# Mutating a minibinder against a DUF1617 family protein

The target, a DUF1617 family protein: MIEIKNSDLVKTRSFLYGLKLKPKLSRHRTKFIRLLDNKIEDLTNASNELIQQFAKKDNQGNPIVKDNLVEFDDINKRIQFEKEDRILFNEISKIDLSEYPLVKDAIKQSLNELDIVLEKEEAETYELLCNLFDVD

The starting minibinder, 67 residues long: MKKLIEKAKKRALEKAEELSEEDKEELLDRVESAARLNAEANYMHFDIEVGGEEIEISMFVQKKDLD

Computed backbone of the complex, before any changes:
Amino acid sequence: MIEIKNSDLVKTRSFLYGLKLKPKLSRHRTKFIRLLDNKIEDLTNASNELIQQFAKKDNQGNPIVKDNLVEFDDINKRIQFEKEDRILFNEISKIDLSEYPLVKDAIKQSLNELDIVLEKEEAETYELLCNLFDVD
Amino acid sequence: MKKLIEKAKKRALEKAEELSEEDKEELLDRVESAARLNAEANYMHFDIEVGGEEIEISMFVQKKDLD
């Protein structure tokens, strides 16, 4: 069971998707990405529900977005949304690998065999993945 | 993708007016890296800690920003 915070789902997917891997490792990485995508879809749906609940809406009932930001009718709704959004993104998603017994070892091997320079958020994402997959 | 990164940097600076100029430069570099990793979601959400401040960026990703 892989336990990953919701705010780490997308960057983990992006990092793993960007790795150049030999075919056997790549197949298993792809299986794990599919599991991540399921959790990302769940998170996206939950986030959209919060936005629908709190956002200012147009005549068609769609949230109003200006300059990539959701608009609110008042500061209280913005504060409540930000609180619920932080709670949602701090929740833990659990990924069951029982149907894919080789995925964990394949990801561990992929992380151990990386031969690239890591910096900034890539380095932090690598460290996160090592912790999730028990890589020393 | 340049437009998305520029907007994310603007949002980060609006939340970080009290940071030193050195810390602001670090923040902007890290925001660019974080946005590249998180931009595949329609709703981008990430946190960056710089200068003892936790800066949270939450924003929609619009098609026009990915040109």

On one side of the site, the binder's second helix lies against the target's charged K11, K120, E121 and E122. The binder's first strand crosses a target helix bearing D85 and F89. Its second strand pairs, backbone to backbone, with the target loop at N68, beside a hydrophobic patch formed by target I51, V65 and V70.

All structures here, and all calls on whether binding rises, falls or holds, are computed rather than measured. Mutations are always in the binder, and each variant is compared with the template, meaning the best design so far.

## The second helix and the binder's loops

For D29Q, A34R, I48R and F60I together, the model expects binding to fall sharply. In the template, binder D29 forms a salt bridge with target K120, A34 rests against target E121, I48 grazes that same glutamate, and F60 covers the hydrophobic patch. The variant cannot be placed reliably, so its new contacts are unknown. Losing a charge pair, adding bulky arginines and shrinking the side chain on the patch could each contribute.

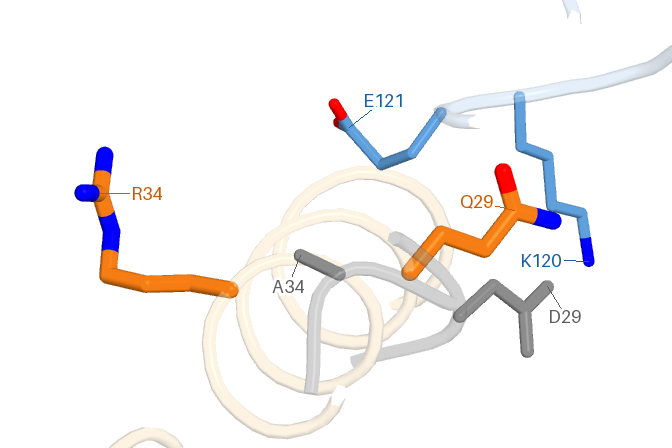
A34R and D29Q near target K120 and E121, with the variant laid onto the template's pose, old side chains in gray, new ones in orange and target residues in blue. Here and below, any dashes link polar atoms that lie close in one sampled model; some don't hold up in repeat predictions, and the text doesn't count them.

The predicted verdict on E40I with D65V is reduced binding. Both are binder loop positions: E40 pairs with target R13, and D65 hydrogen-bonds to target N68. Hydrocarbon side chains can do neither job, which may explain the loss, though there is no trustworthy model of the new complex to check.

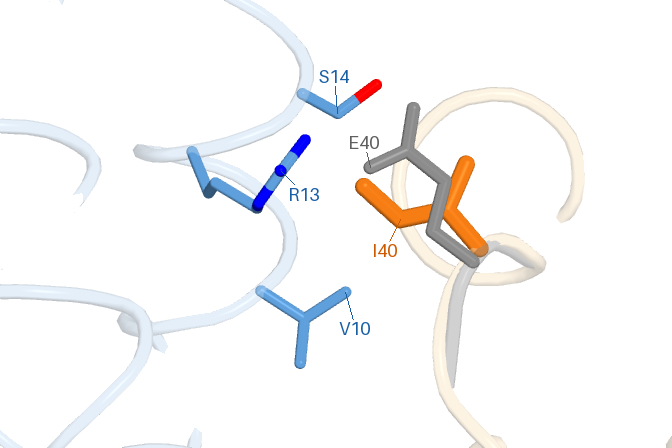
E40I beside target V10, R13 and S14.

As for A34Y alone, this variant is predicted to bind much more loosely. The alanine sits on the second helix, directly against target E121, and with tyrosine there no convincing binding arrangement emerges. The likely reading is that there is little room at this spot, which also fits the earlier variant carrying A34R.

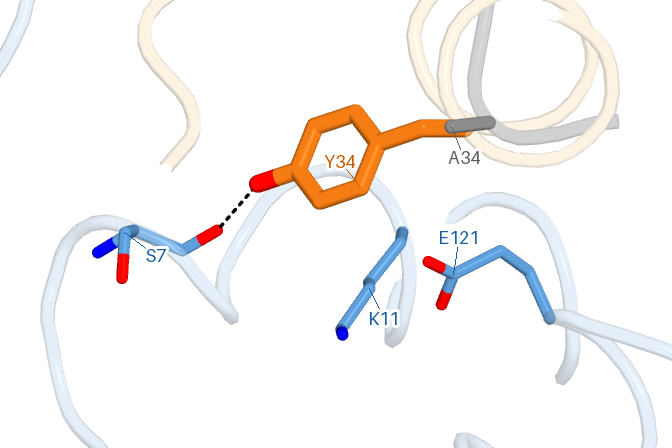
A34Y with target S7, K11 and E121.

Here Q62Y lowers predicted binding. Binder Q62 lies in the loop after the second strand and leans on target N68. A rigid ring may fit there less easily than a flexible amide, but the variant's placement is too uncertain to say.

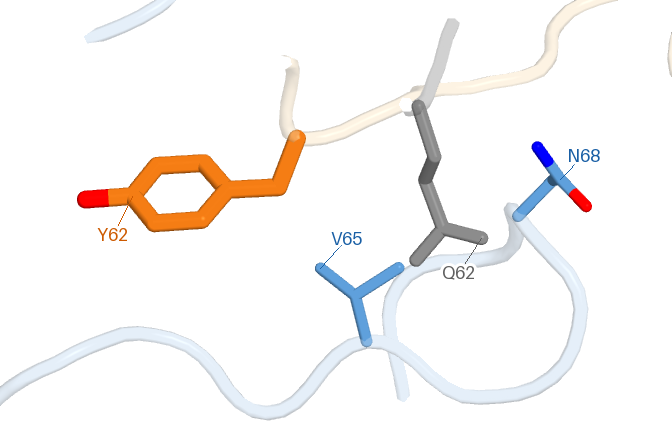
Q62Y near target V65 and N68, with the variant laid onto the template's pose.

## The strands and the surface around target D85

Once H45R is made, binding is expected to increase greatly relative to the template. On the binder's first strand, histidine hydrogen-bonds to target D85 and lies against target F89. Arginine keeps the contact with the ring and turns the hydrogen bond into a salt bridge. It probably suits this spot because its long side chain can lie along an aromatic surface while offering aspartate a dependable positive charge, whereas histidine is mostly neutral.

The neighbors adjust too. Binder N38, E40 and N42 gain contact with target K11, V10 and T44 respectively, while binder A41 leaves target V10 and binder Y43 leaves target D85. H45R is carried forward.

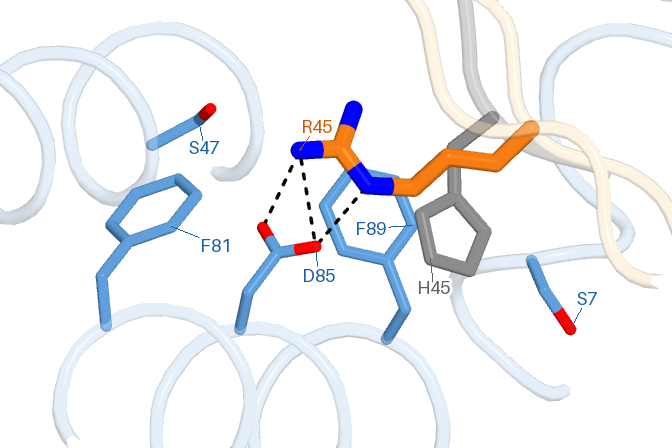
H45R among target S47, F81, D85 and F89.

Introduced into this template, N42Q, R45H, M59F and V61K produce a large predicted loss in binding. They remove the arginine that pairs with target D85, alter binder N42 where it meets target T44, and replace binder M59 and V61 beside target N68. No reliable complex results. The reversion at position 45 is an obvious suspect, although the other mutations may add to the damage.

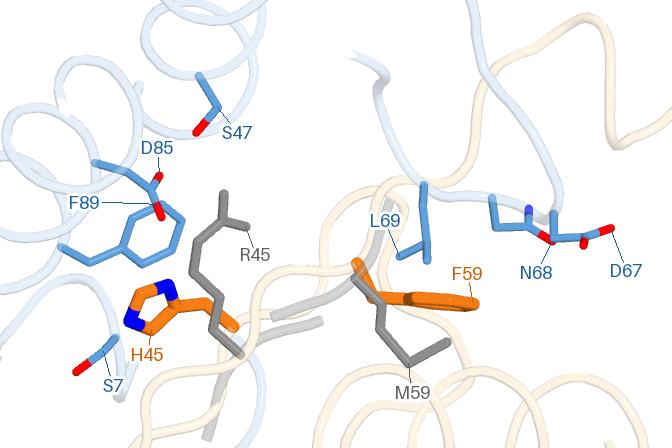
R45H and M59F with target D67, N68, L69, D85 and F89.

For S33A, N38Y, E40V and F60V, the model expects a steep fall in binding. In the template, binder S33 hydrogen-bonds to the backbone of target E121, N38 touches target K11, and E40 touches target V10. Alanine lacks serine's hydroxyl, and valine at position 60 may be too short to span the hydrophobic patch. With no dependable structure for the variant, these remain guesses.

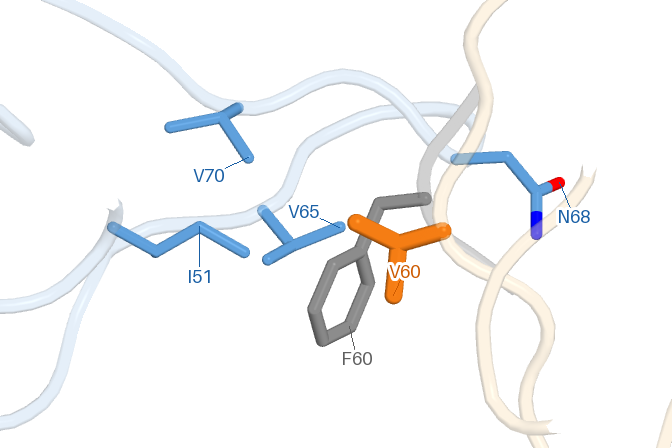
F60V facing target I51, V65, N68 and V70.

The computed verdict on I48V is weaker binding. This first-strand position only skims target E121, with either side chain. Elsewhere, binder N38 loses target K11 and binder Y43 loses target V10, while binder K7 settles against target D67. Removing a methyl group may shift the binder's own packing, but the local contacts do not explain the result.

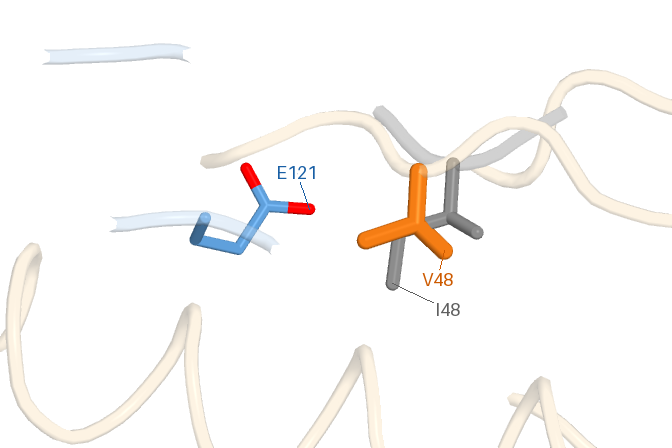
I48V near target E121.

With V61L, the binder is predicted to hold the target more loosely. Valine and leucine at this loop position both make only glancing contact with target N68. Farther away, binder Y43 loses its contact with target L43, but nothing clearly links that to the mutation.

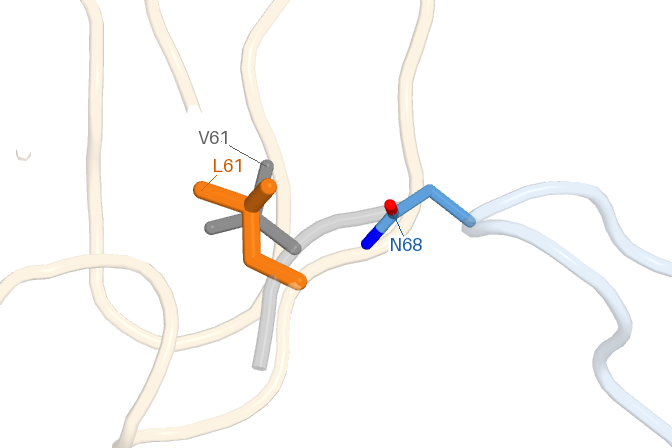
V61L next to target N68.

Here N42Q with R45H lowers modelled binding substantially. The longer glutamine fails to keep the binder loop's contact with target T44, and histidine offers target D85 a hydrogen bond in place of the salt bridge. The surrounding contacts largely return to their starting pattern, with binder A41 back on target V10 and binder Y43 back on target D85. This looks like the H45R gain being undone, though N42Q may share the blame.

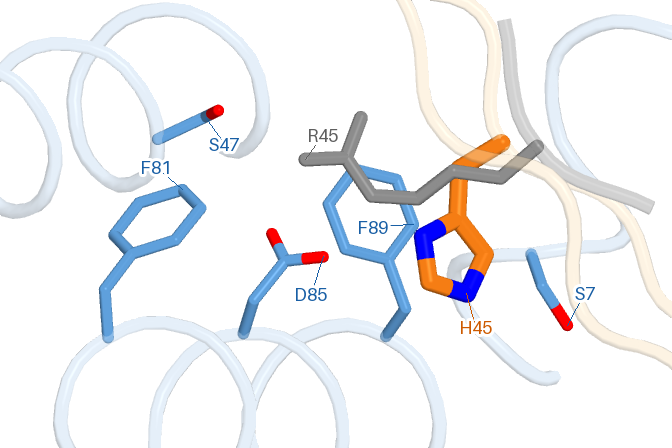
R45H among target S47, F81, D85 and F89.

Once Y43H and R45H are combined, binding is expected to drop far below the template's. Binder Y43, on the first strand, spreads across target V10, L43, T44 and F89. Of these, histidine keeps only F89, and it adds a hydrogen bond to target S47. Binder position 45 no longer bonds to target D85 at all, though binder S58 picks up a hydrogen bond there. The new polar contacts apparently cannot make up for the smaller ring and the missing charge.

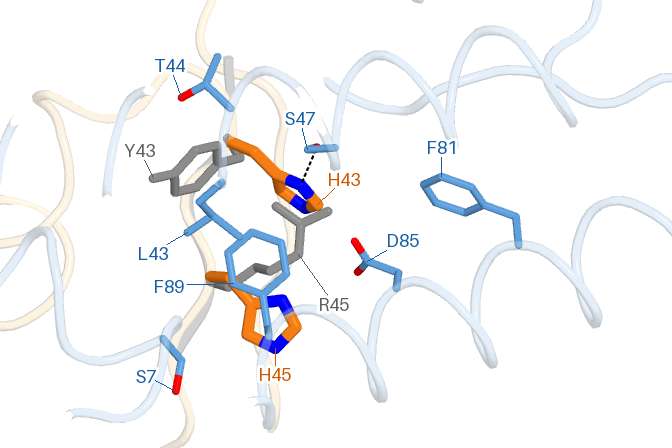
Y43H and R45H with target L43, T44, S47, D85 and F89.

## The hydrophobic patch and the charged edge

Introduced into the template, I48V, E53K, S58G and F60L produce a predicted gain in binding. On the second strand, leucine keeps phenylalanine's contacts with target I51, V65 and V70, along with the backbone pairing to target N68. Glycine at position 58 gives up a faint contact with target D85, and binder Y43 regains its hydrogen bond to that aspartate while losing target V10. Neither V48 nor K53 of the binder touches the target consistently.

The smaller side chains may let the strands seat better, enough to outweigh the loss of binder K7's salt bridge to target D67 and binder N38's contact with target K11. This variant cannot assign the credit, and I48V was unfavorable alone. All four mutations enter the template.

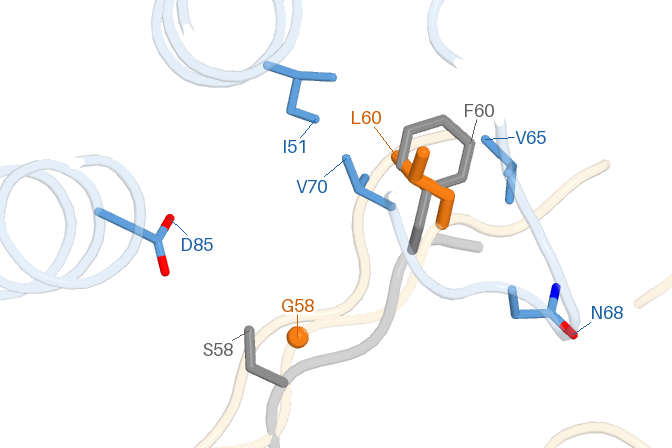
F60L and S58G with target I51, V65, N68, V70 and D85.

For R30N with A35V, the model expects binding to rise. Both lie on the second helix. Binder R30 gives up a salt bridge to target E124, and the asparagine only brushes target K120. Position 35 has no lasting target contact before or after, so the contacts do not account for the gain. Removing a positive charge near target K120, or improving packing within the binder, might help. Both mutations are kept.

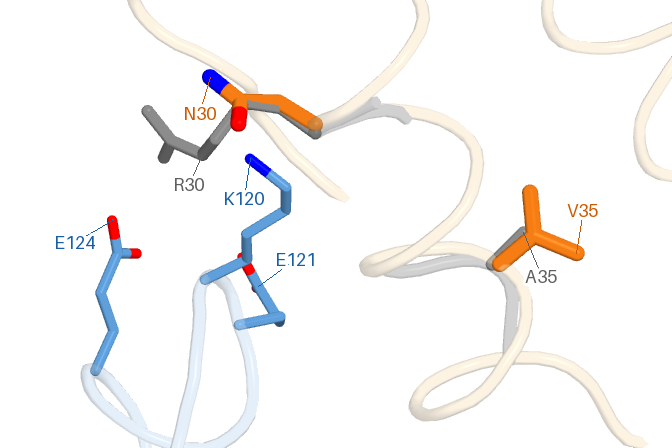
R30N and A35V near target K120, E121 and E124.

The predicted verdict on L60F is greatly reduced binding. Phenylalanine preserves the backbone pairing with target N68 and still reaches target I51 and V65, but it loses target V70, while binder Y43 gains target F81. This reversion isolates position 60 and shows that leucine is favored in the current template. Phenylalanine did reach target V70 in earlier designs, so its poorer fit probably depends on the surrounding mutations.

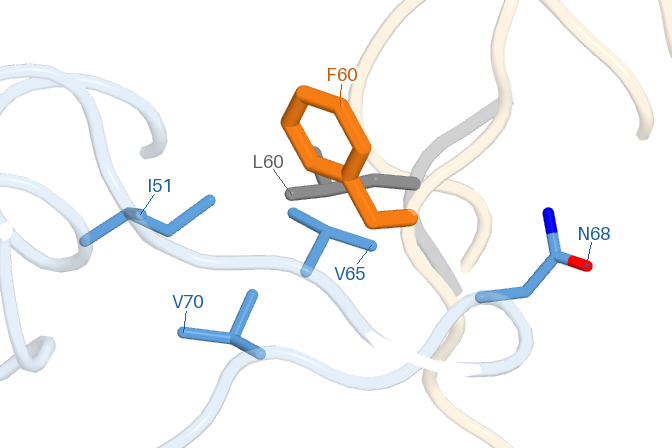
L60F facing target I51, V65, N68 and V70.

## Across the site, from target K11 to R86

As for R11I, N38M, Y43H and L60H together, the variant is predicted to bind far more loosely. In the template, binder R11 on the first helix lies against target L69, N38 makes only light contacts, and Y43 touches target I51, D85 and F89. Histidines at 43 and 60 would shorten one central side chain and make another polar. That is a plausible cause, but the model finds no clear placement to confirm it.

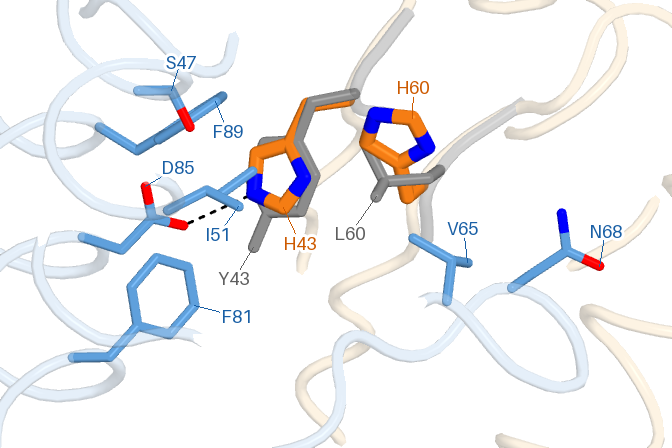
Y43H and L60H with target I51, V65, N68, D85 and F89.

Here N38E with L60Q sharply lowers predicted binding. The glutamate, on the second helix, gains a salt bridge to target K11 but also sits near the like charge of target E121. Glutamine at 60 keeps the backbone pairing and target V65 and V70, yet loses target I51. Binder N42 also slips off target T44. Charge repulsion and the cost of burying an amide on a hydrophobic surface could both be at work.

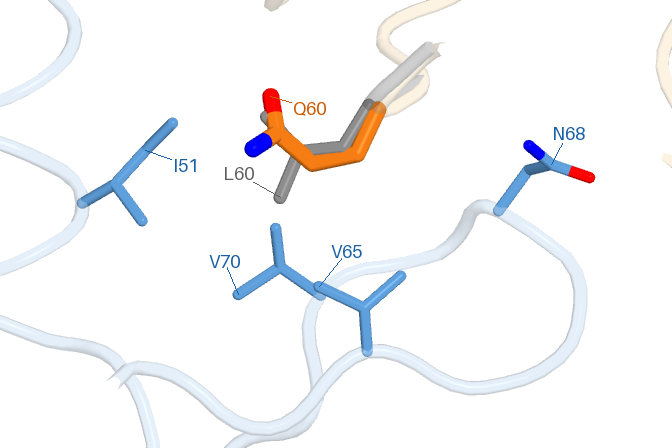
L60Q beside target I51, V65, N68 and V70.

Once Y43H and E56Y are made, binding is expected to decrease markedly relative to the template. Histidine stays on target F89 and picks up target L43 and T44, hydrogen-bonding to the latter, but gives up target I51 and D85. On the second strand, tyrosine at 56 still lies against target R86 and hydrogen-bonds to target D85, but cannot keep glutamate's salt bridge to the arginine. Binder L60 also loses target I51. New polar contacts, including binder D47 pairing with target R86, seem not to compensate.

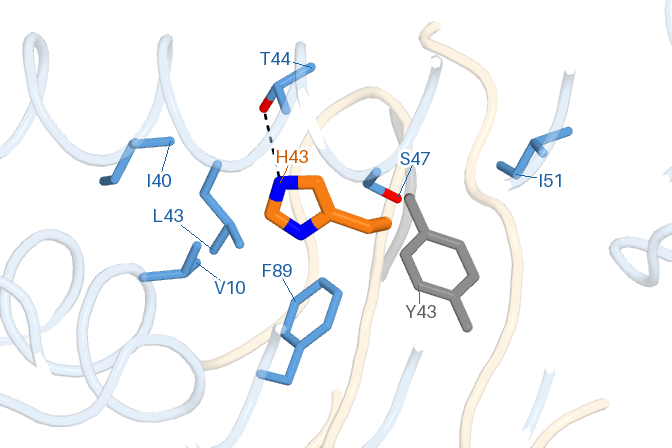
Y43H among target L43, T44, S47, I51 and F89.

## The whole interface

The best design carries R30N, A35V, H45R, I48V, E53K, S58G and F60L. It is predicted to bind far better than the start, and its interface is modelled with confidence.

Its sequence: MKKLIEKAKKRALEKAEELSEEDKEELLDNVESAVRLNAEANYMRFDVEVGGKEIEIGMLVQKKDLD

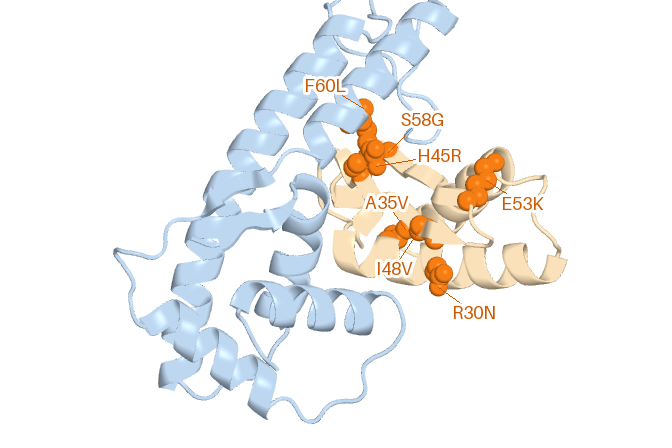
The final complex, with the target in pale blue, the binder in pale orange and side chains that differ from the start as orange spheres.

The predictions most clearly favor arginine at binder position 45, pairing with target D85 while resting on target F89, and leucine at 60, covering target I51, V65 and V70 while its backbone pairs with target N68. They also favor a small residue at 34, against target E121. Tyrosine at 43 and glutamate at 56 look worth keeping, though they were only changed alongside other positions. Binder S33 and L37 seat the second helix around target E121 in both the starting and final designs, and L37 was never varied.

The predictions argue against bulk at 34, histidine at 45 and, in the final background, phenylalanine at 60. Variants with histidine at 43, or a polar or beta-branched residue at 60, also fare poorly, as do those that enlarge binder positions 61 or 62 beside target N68. A new salt bridge is not enough to rescue the variants here that lose packing against target I51, so keep the hydrophobic patch covered when adding charge.